Side-chain replacements in a minibinder against an Aquimarina LXG domain-containing protein

Target sequence, possibly a single domain of the Aquimarina protein: MDQRQINRLDMYEAVNTYLNANTAVWSGVPILVTLKNELDTLLVSIQTQQKDQEAARIYLGNDKTTQKRFVSEKADILNDSLEAYAAINTLVELEQKAAKTFTDLYSTRNQDFITVISETITLLEQHLENLADYGVTADQITDLKNSMDQFLTLNGQPRQYRIAEKQATIQMADLFEQVTALLANRIDKVMKRFKNANTNFYNGYISARAIVGI

Starting minibinder, 63 residues: NEELIAAIADFQNQIKSAEKELEEVSKSEDSAEKFDAIVDLKAQIRIANLLVNALQEKLRRQQ

Structure prediction before any mutation:
Amino acid sequence: MDQRQINRLDMYEAVNTYLNANTAVWSGVPILVTLKNELDTLLVSIQTQQKDQEAARIYLGNDKTTQKRFVSEKADILNDSLEAYAAINTLVELEQKAAKTFTDLYSTRNQDFITVISETITLLEQHLENLADYGVTADQITDLKNSMDQFLTLNGQPRQYRIAEKQATIQMADLFEQVTALLANRIDKVMKRFKNANTNFYNGYISARAIVGI
Amino acid sequence: NEELIAAIADFQNQIKSAEKELEEVSKSEDSAEKFDAIVDLKAQIRIANLLVNALQEKLRRQQ
């Protein structure tokens, strides 16, 4: 939600809260009970959309951590084979690069993790013909690359959650438009009956409607 | 103006009750339900404060 929507929602919630606190004044007017129920339904729908957007963002964060674990596990296994190859062939620099544990990989900051895993993949591909004797297959390297691609996709927001967030944004804008119309074209007009009959209630309603959020 | 004063007092009492509940919920075990309750209570306090401020300003203009 942008700041304009936040300000509008604050006003909508204040109006609704004010009406809830003054039910005895207006609940005898059947059309207002109907319109208030519509307002309640729309505000619940807006709150649900907010919570769904926030839950999707939290889920993406947790899913990224889980995917980092998977990449680290696969890279650790392949690094063990690469390390054994390097040790047997006295390739000291390669052996040192391949001596990374699961914990070394998983605990690395995400930007450094991308660099380290990319280097590991490069080394595995460069030595693949020799690594076949150590049980490394091209399929295992491809599987690691696919897992890393999934991690990179989660780091840039997965397509599935991006589509869901777009749909929620469109639905949110429509809901705000419906509440604005309900207030401006329906509830405000019926509330005018209280302008003289219960001036203090009417003034409180108008005060709530005039709220400008920060 | 007795009605506006009473409404202001009612919303101020709602703020006090929500602030007390927020303290109690904040001490509970972390869970999705706890975080949802904290968000809802903070929003309730925010909205009630906006109403109190708007009604107090209306009352000042009438005096």
């Amino acid at each position: 939600m942008d700041q304009r929507q936040i300000n509008r929602l604050d006003m909508y919630e204040a109006v609704n809260t004010y009406l809830n606190a003054n039910t005895a004044v207006w609940s005898g007017v059947p059309i207002l009970v109907t319109l208030k129920n519509e307002l309640d339904t729309l505000l619940v729908s807006i709150q649900t959309q907010q919570k769904d957007q926030e839950a999707a963002r939290i889920y993406l964060g947790n899913d990224k951590t889980t995917q980092k674990r998977f990449v680290s596990e696969k890279a650790d296994i392949l690094n063990d084979s690469l390390e054994a190859y390097a040790a047997i062939n006295t390739l000291v620099e390669l052996e040192q690069k391949a001596a990374k544990t699961f914990t070394d990989l998983y605990s690395t900051r995400n930007q450094d993790f991308i660099t380290v895993i990319s280097e590991t993949i490069t080394l595995l591909e460069q030595h693949l013909e020799n690594l076949a004797d150590y049980g490394v297959t091209a399929d295992q390297i491809t599987d690691l690359k696919n897992s890393m691609d999934q991690f990179l996709t989660l780091n840039g927001q997965p397509r599935q959650y991006r589509i869901a967030e777009k749909q929620a944004t469109i639905q949110m804008a429509d809901l705000f438009e419906q509440v604005t119309a309900l207030l401006a074209n329906r509830i405000d007009k019926v509330m005018k009956r209280f302008k003289n009959a219960n001036t203090n209630f009417y003034n409180g309603y108008i005060s709530a409607r005039a709220i400008v959020g920060i | 103006n007795e009605e506006l004063i009473a409404a202001i007092a009612d919303f101020q009492n709602q703020i006090k009750s929500a602030e007390k509940e927020l303290e109690e919920v904040s001490k509970s075990e972390d869970s999705a339900e706890k975080f949802d309750a904290i968000v809802d209570l903070k929003a309730q306090i925010r909205i009630a404060n906006l109403l109190v401020n708007a009604l107090q300003e209306k009352l000042r203009r009438q005096q």

The site lay mostly on target helices. From binder helix 2, I47, L50 and L51 covered a patch formed by target D10, E13, A14, T17 and I211, while binder A54 and K58 continued along target S207, I211 and N203. Salt bridges joined binder R46 to target D10 and binder D40 to target K51. From binder helix 1, F11 rested against target T17, Y18 and A21, and E3 hydrogen-bonded to target N200.

All structures and outcomes here were predicted by computation, and none was tested experimentally. Each candidate was made from, and compared with, the current lead, initially the starting design.

1. L51Y was predicted to bind far worse. In helix 2, the leucine had sat against target A14 and T17, whereas the tyrosine candidate could not be placed reliably on the target. Alanine lets a neighbouring helix approach closely, so there was probably too little room for a rigid aromatic ring.

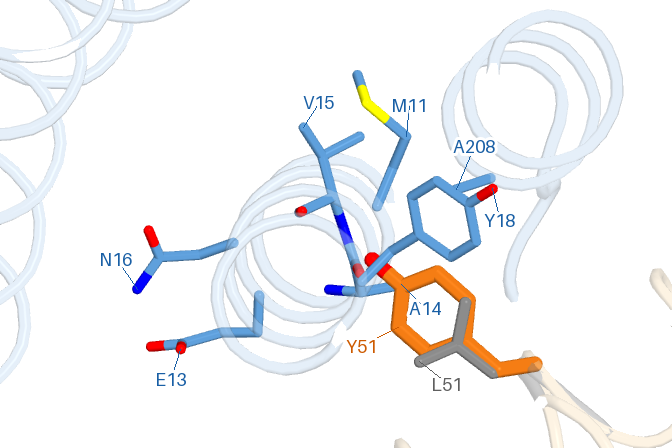
L51Y laid onto the lead's pose, with the old side chain in gray, the new one in orange and target residues, including E13, A14 and Y18, in blue. These views use one predicted model apiece and draw its polar contacts as dashes; the discussion ignores those that don't recur across predictions.

2. With L50Y, computed binding went down sharply. The helix 2 leucine had lain between target D10 and the hydrophobic loop residue I211, and no dependable complex emerged after its replacement. Tyrosine may have been too long for that space, or its hydroxyl costly to bury.

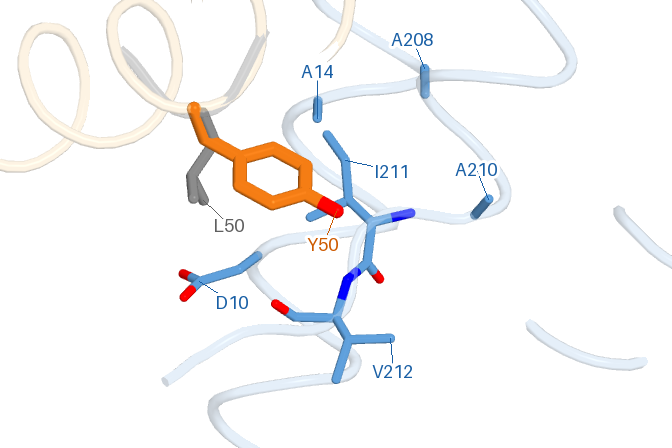
L50Y laid onto the lead's pose, near target D10, A14, A208 and I211.

3. E3T+L50N was a much poorer predicted binder, and its position on the target was uncertain. Threonine may have been too short to keep the hydrogen bond from binder E3 to target N200. Asparagine resembles leucine in size, but would present a polar amide to target I211. Either replacement could have caused the loss.

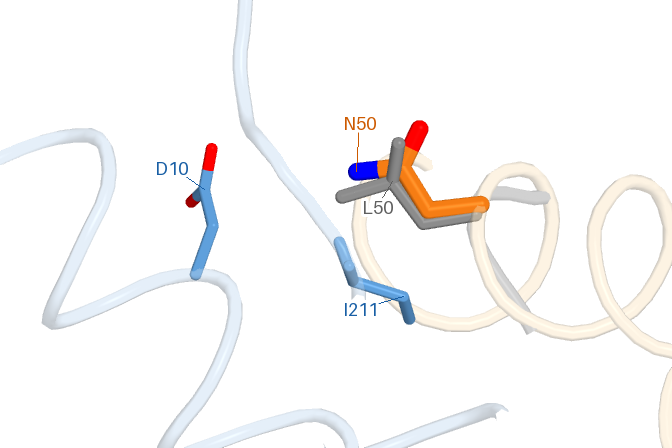
L50N superimposed on the lead's pose, beside target D10 and I211.

4. I47M+K58Y was expected to hurt binding greatly. Binder I47 had fitted against target D10, E13 and A14, and binder K58 against target N203. The candidate exchanged a branched side chain for a flexible one and a lysine for a ring, but gave no trustworthy structure to show which mattered.

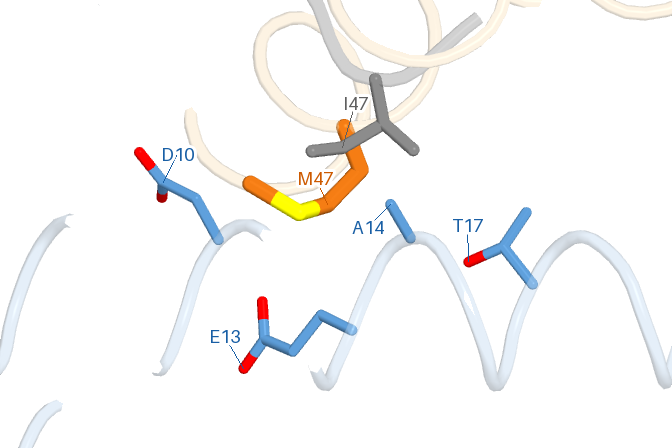
I47M with target D10, E13, A14 and T17.

5. F11I+K58R was predicted to bind worse, with no clear binding arrangement. Isoleucine kept position 11 hydrophobic but lacked the broad ring that had covered target T17, Y18 and A21. Arginine preserved the charge at the position facing target N203. The lost ring was a plausible cause, although the replacements were not tested separately.

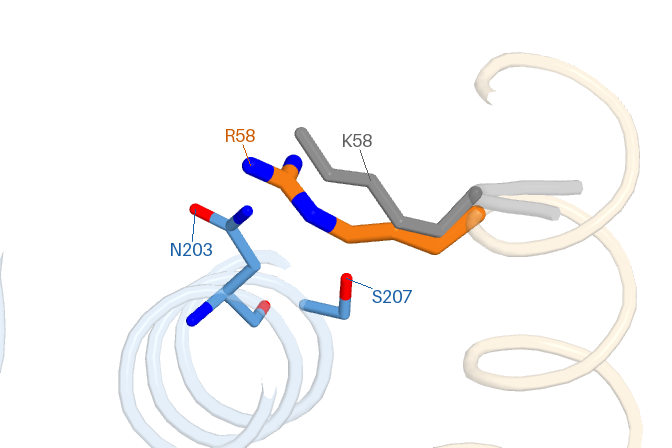
K58R with target N203 and S207.

6. Computed binding fell steeply with F11D+I47F, and the new contacts could not be established. Aspartate put a charge where binder F11 had made nonpolar contact, which would be costly if shielded from water. Phenylalanine added bulk where binder I47 had approached target A14. Both could have contributed.

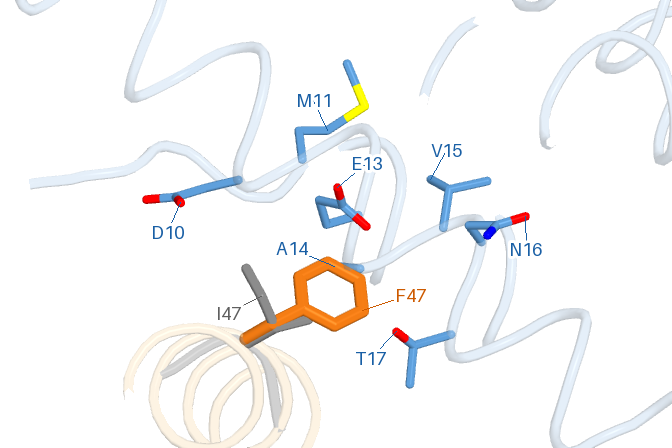
I47F laid onto the lead's pose, near target D10, E13, A14 and T17.

7. L50F+L51F gave a far poorer predicted binder that lacked a well-defined pose. The leucines had met target D10, A14, T17 and I211, and both positions remained hydrophobic. Together with the single tyrosine replacements, this suggested that the patch selected for side-chain shape as well as nonpolar character.

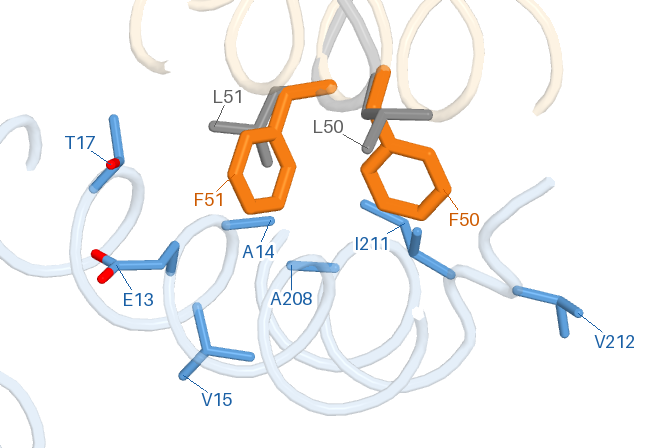
L50F+L51F superimposed on the lead's pose, near target A14, T17, A208 and I211.

8. A6Q+F11Y was predicted to bind much worse. In helix 1, A6 had made no lasting target contact, while F11 had met target T17, Y18 and A21. The added hydroxyl might have fitted poorly there, but with paired replacements and no reliable complex, an effect of the glutamine could not be excluded.

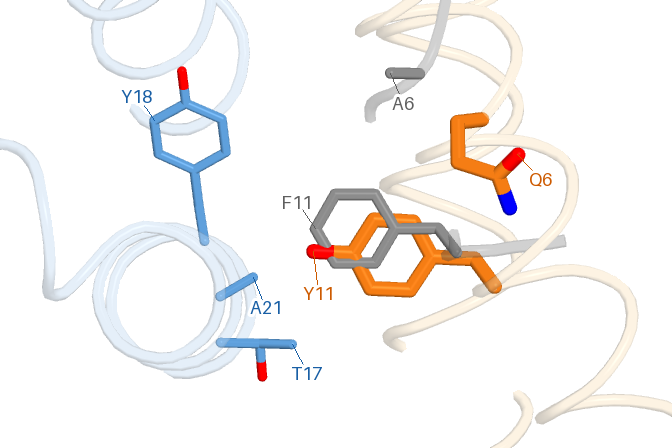
A6Q+F11Y with target T17, Y18 and A21.

9. V39M left computed binding about the same. Neither valine nor methionine at this helix 2 position touched the target consistently, which probably explained the indifference. The starting design remained the current lead.

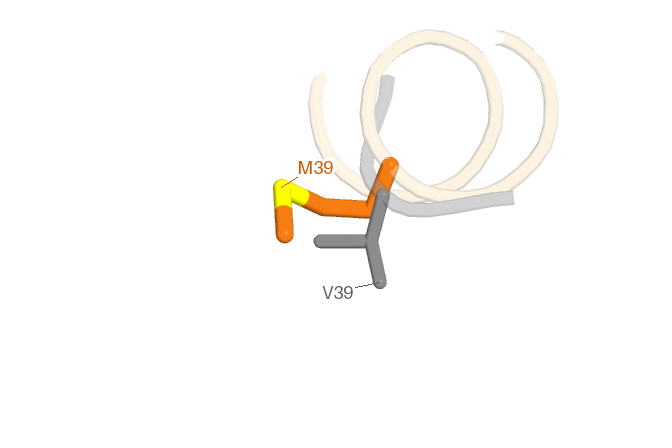
V39M, with no target residue close enough to be drawn.

10. L51K+L55A was expected to hurt binding severely, and no convincing complex was obtained. Binder L55 had only grazed target G204 and S207, whereas binder L51 had packed against target A14 and T17. Forcing a charged lysine into that contact seemed the likelier cause, though it was not isolated.

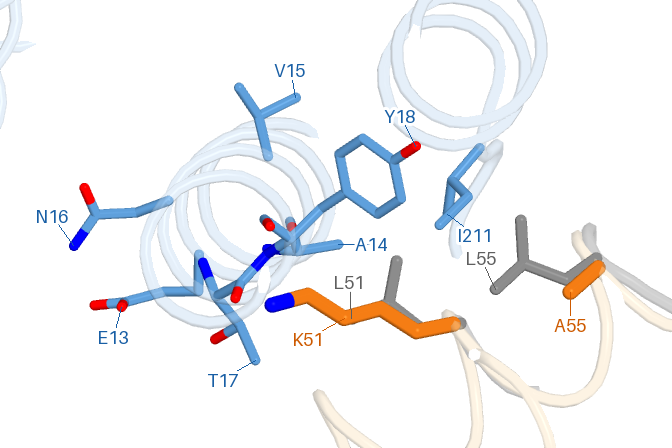
L51K+L55A laid onto the lead's pose, near target E13, A14, T17 and I211.

11. For E3Q+I47Y, computed binding went down a long way, and the binder's placement was unresolved. Glutamine could in principle still hydrogen-bond to target N200, so suspicion fell more on the tyrosine ring crowding target D10, E13 and A14. Like the earlier replacements of binder I47, however, this one came paired with another.

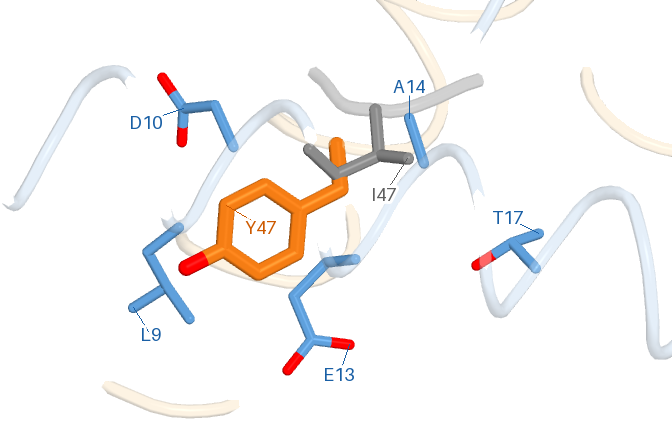
I47Y with target L9, D10, E13, A14 and T17.

12. A32R was predicted to bind far better and became the current lead. The alanine, in helix 2, had made no persistent contact. Arginine formed a salt bridge with target D52 and lay against target A55, while binder D36 and V39 gained contact with target K51. The long, positive side chain apparently secured this end of the helix, extending the interface while leaving its hydrophobic centre intact.

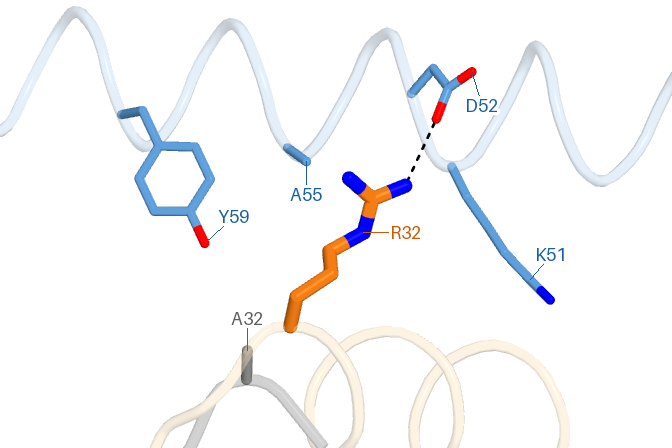
A32R with target K51, D52, A55 and Y59.

13. A7L+V39W, added to A32R, gave a better predicted binder and was carried forward. In helix 1, leucine reached target Y18, where alanine had made no regular contact. At position 39, valine had touched only target K51, but tryptophan spread across target Q50, K51 and E54. Binder F11 regained contact with target T17, while binder E3 lost its hydrogen bond to target N200. Both larger side chains probably buried more surface, and the gain could not be assigned to either alone.

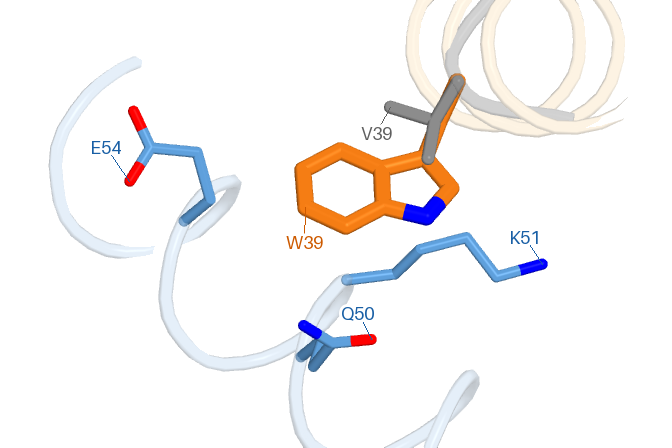
V39W with target Q50, K51 and E54.

14. W39E sent computed binding sharply down. Glutamate kept none of the tryptophan's contacts with target Q50, K51 and E54, and binder F35 also lost its hold on target K51 and A55. An acid might seem a natural partner for target K51, but no stable salt bridge appeared. The surface seemed to favor a broad ring lying over its side chains, and target E54 may have repelled the new charge. The current lead kept W39.

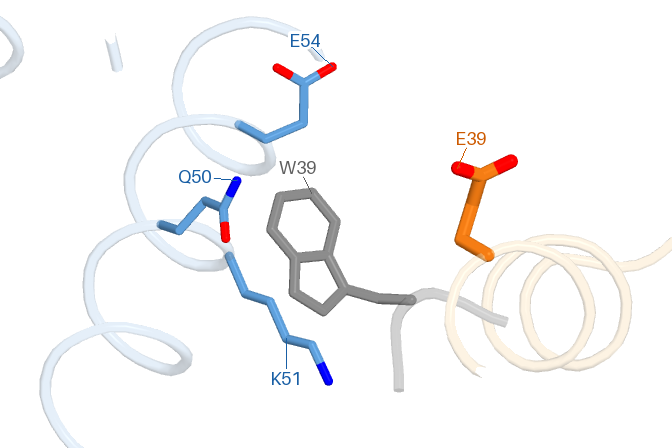
W39E with target Q50, K51 and E54.

15. A43R+K58L was expected to help binding, and this candidate became the current lead. Where alanine had made no sustained contact, binder R43 formed salt bridges from helix 2 to the acidic target residues D10 and E13. Binder L58 lay against target N203, as the lysine had. Binder W39 gained contact with target Q47 and exchanged its packing against target E54 for a hydrogen bond, while binder R46 again packed against target D10. The new salt bridges offered a plausible explanation, but a contribution from the leucine remained possible.

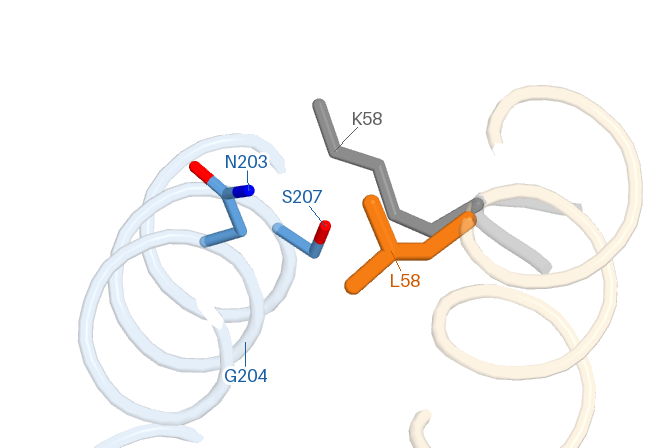
K58L with target N203, G204 and S207.

The best design overall carried A7L+A32R+V39W+A43R+K58L. It was predicted to bind far better than the starting design, and its interface was modelled with confidence.

Final sequence: NEELIALIADFQNQIKSAEKELEEVSKSEDSREKFDAIWDLKRQIRIANLLVNALQELLRRQQ

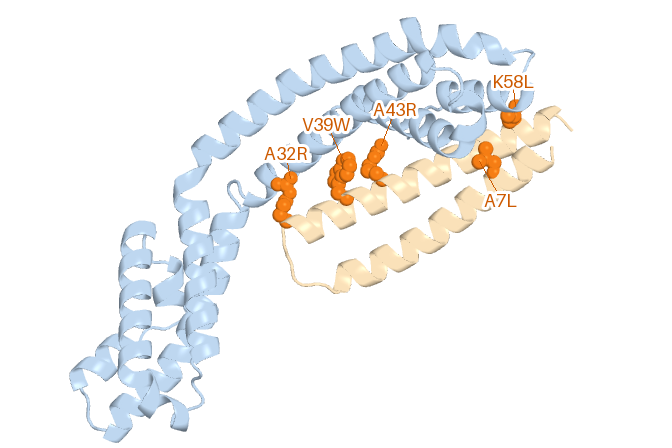
The whole final complex, with the target in pale blue, the binder in pale orange and the side chains of A7L+A32R+V39W+A43R+K58L as orange spheres.

For this target, the predictions favored a binder with an aliphatic centre: I47, L50 and L51, set against the target surface around A14, T17 and I211. Beside it, they favored hydrophobic side chains on helix 1, with F11 on target T17 and A21 and L7 on target Y18. Along helix 2, they favored complementary charges, pairing binder R32 with target D52, binder R43 and R46 with the acidic target D10 and E13 patch, and binder D40 with target K51. Aromatic rings suited binder positions 35 and 39, over target K51 and E54. Among the replacements kept, R32 and W39 had the clearest support, since L7, R43 and L58 were introduced only in pairs.

The predictions argued most directly against tyrosine at binder position 50 or 51 and glutamate at position 39. Paired replacements also cautioned, less conclusively, against other aromatic or polar side chains at positions 50 and 51, and against altering binder F11 or I47.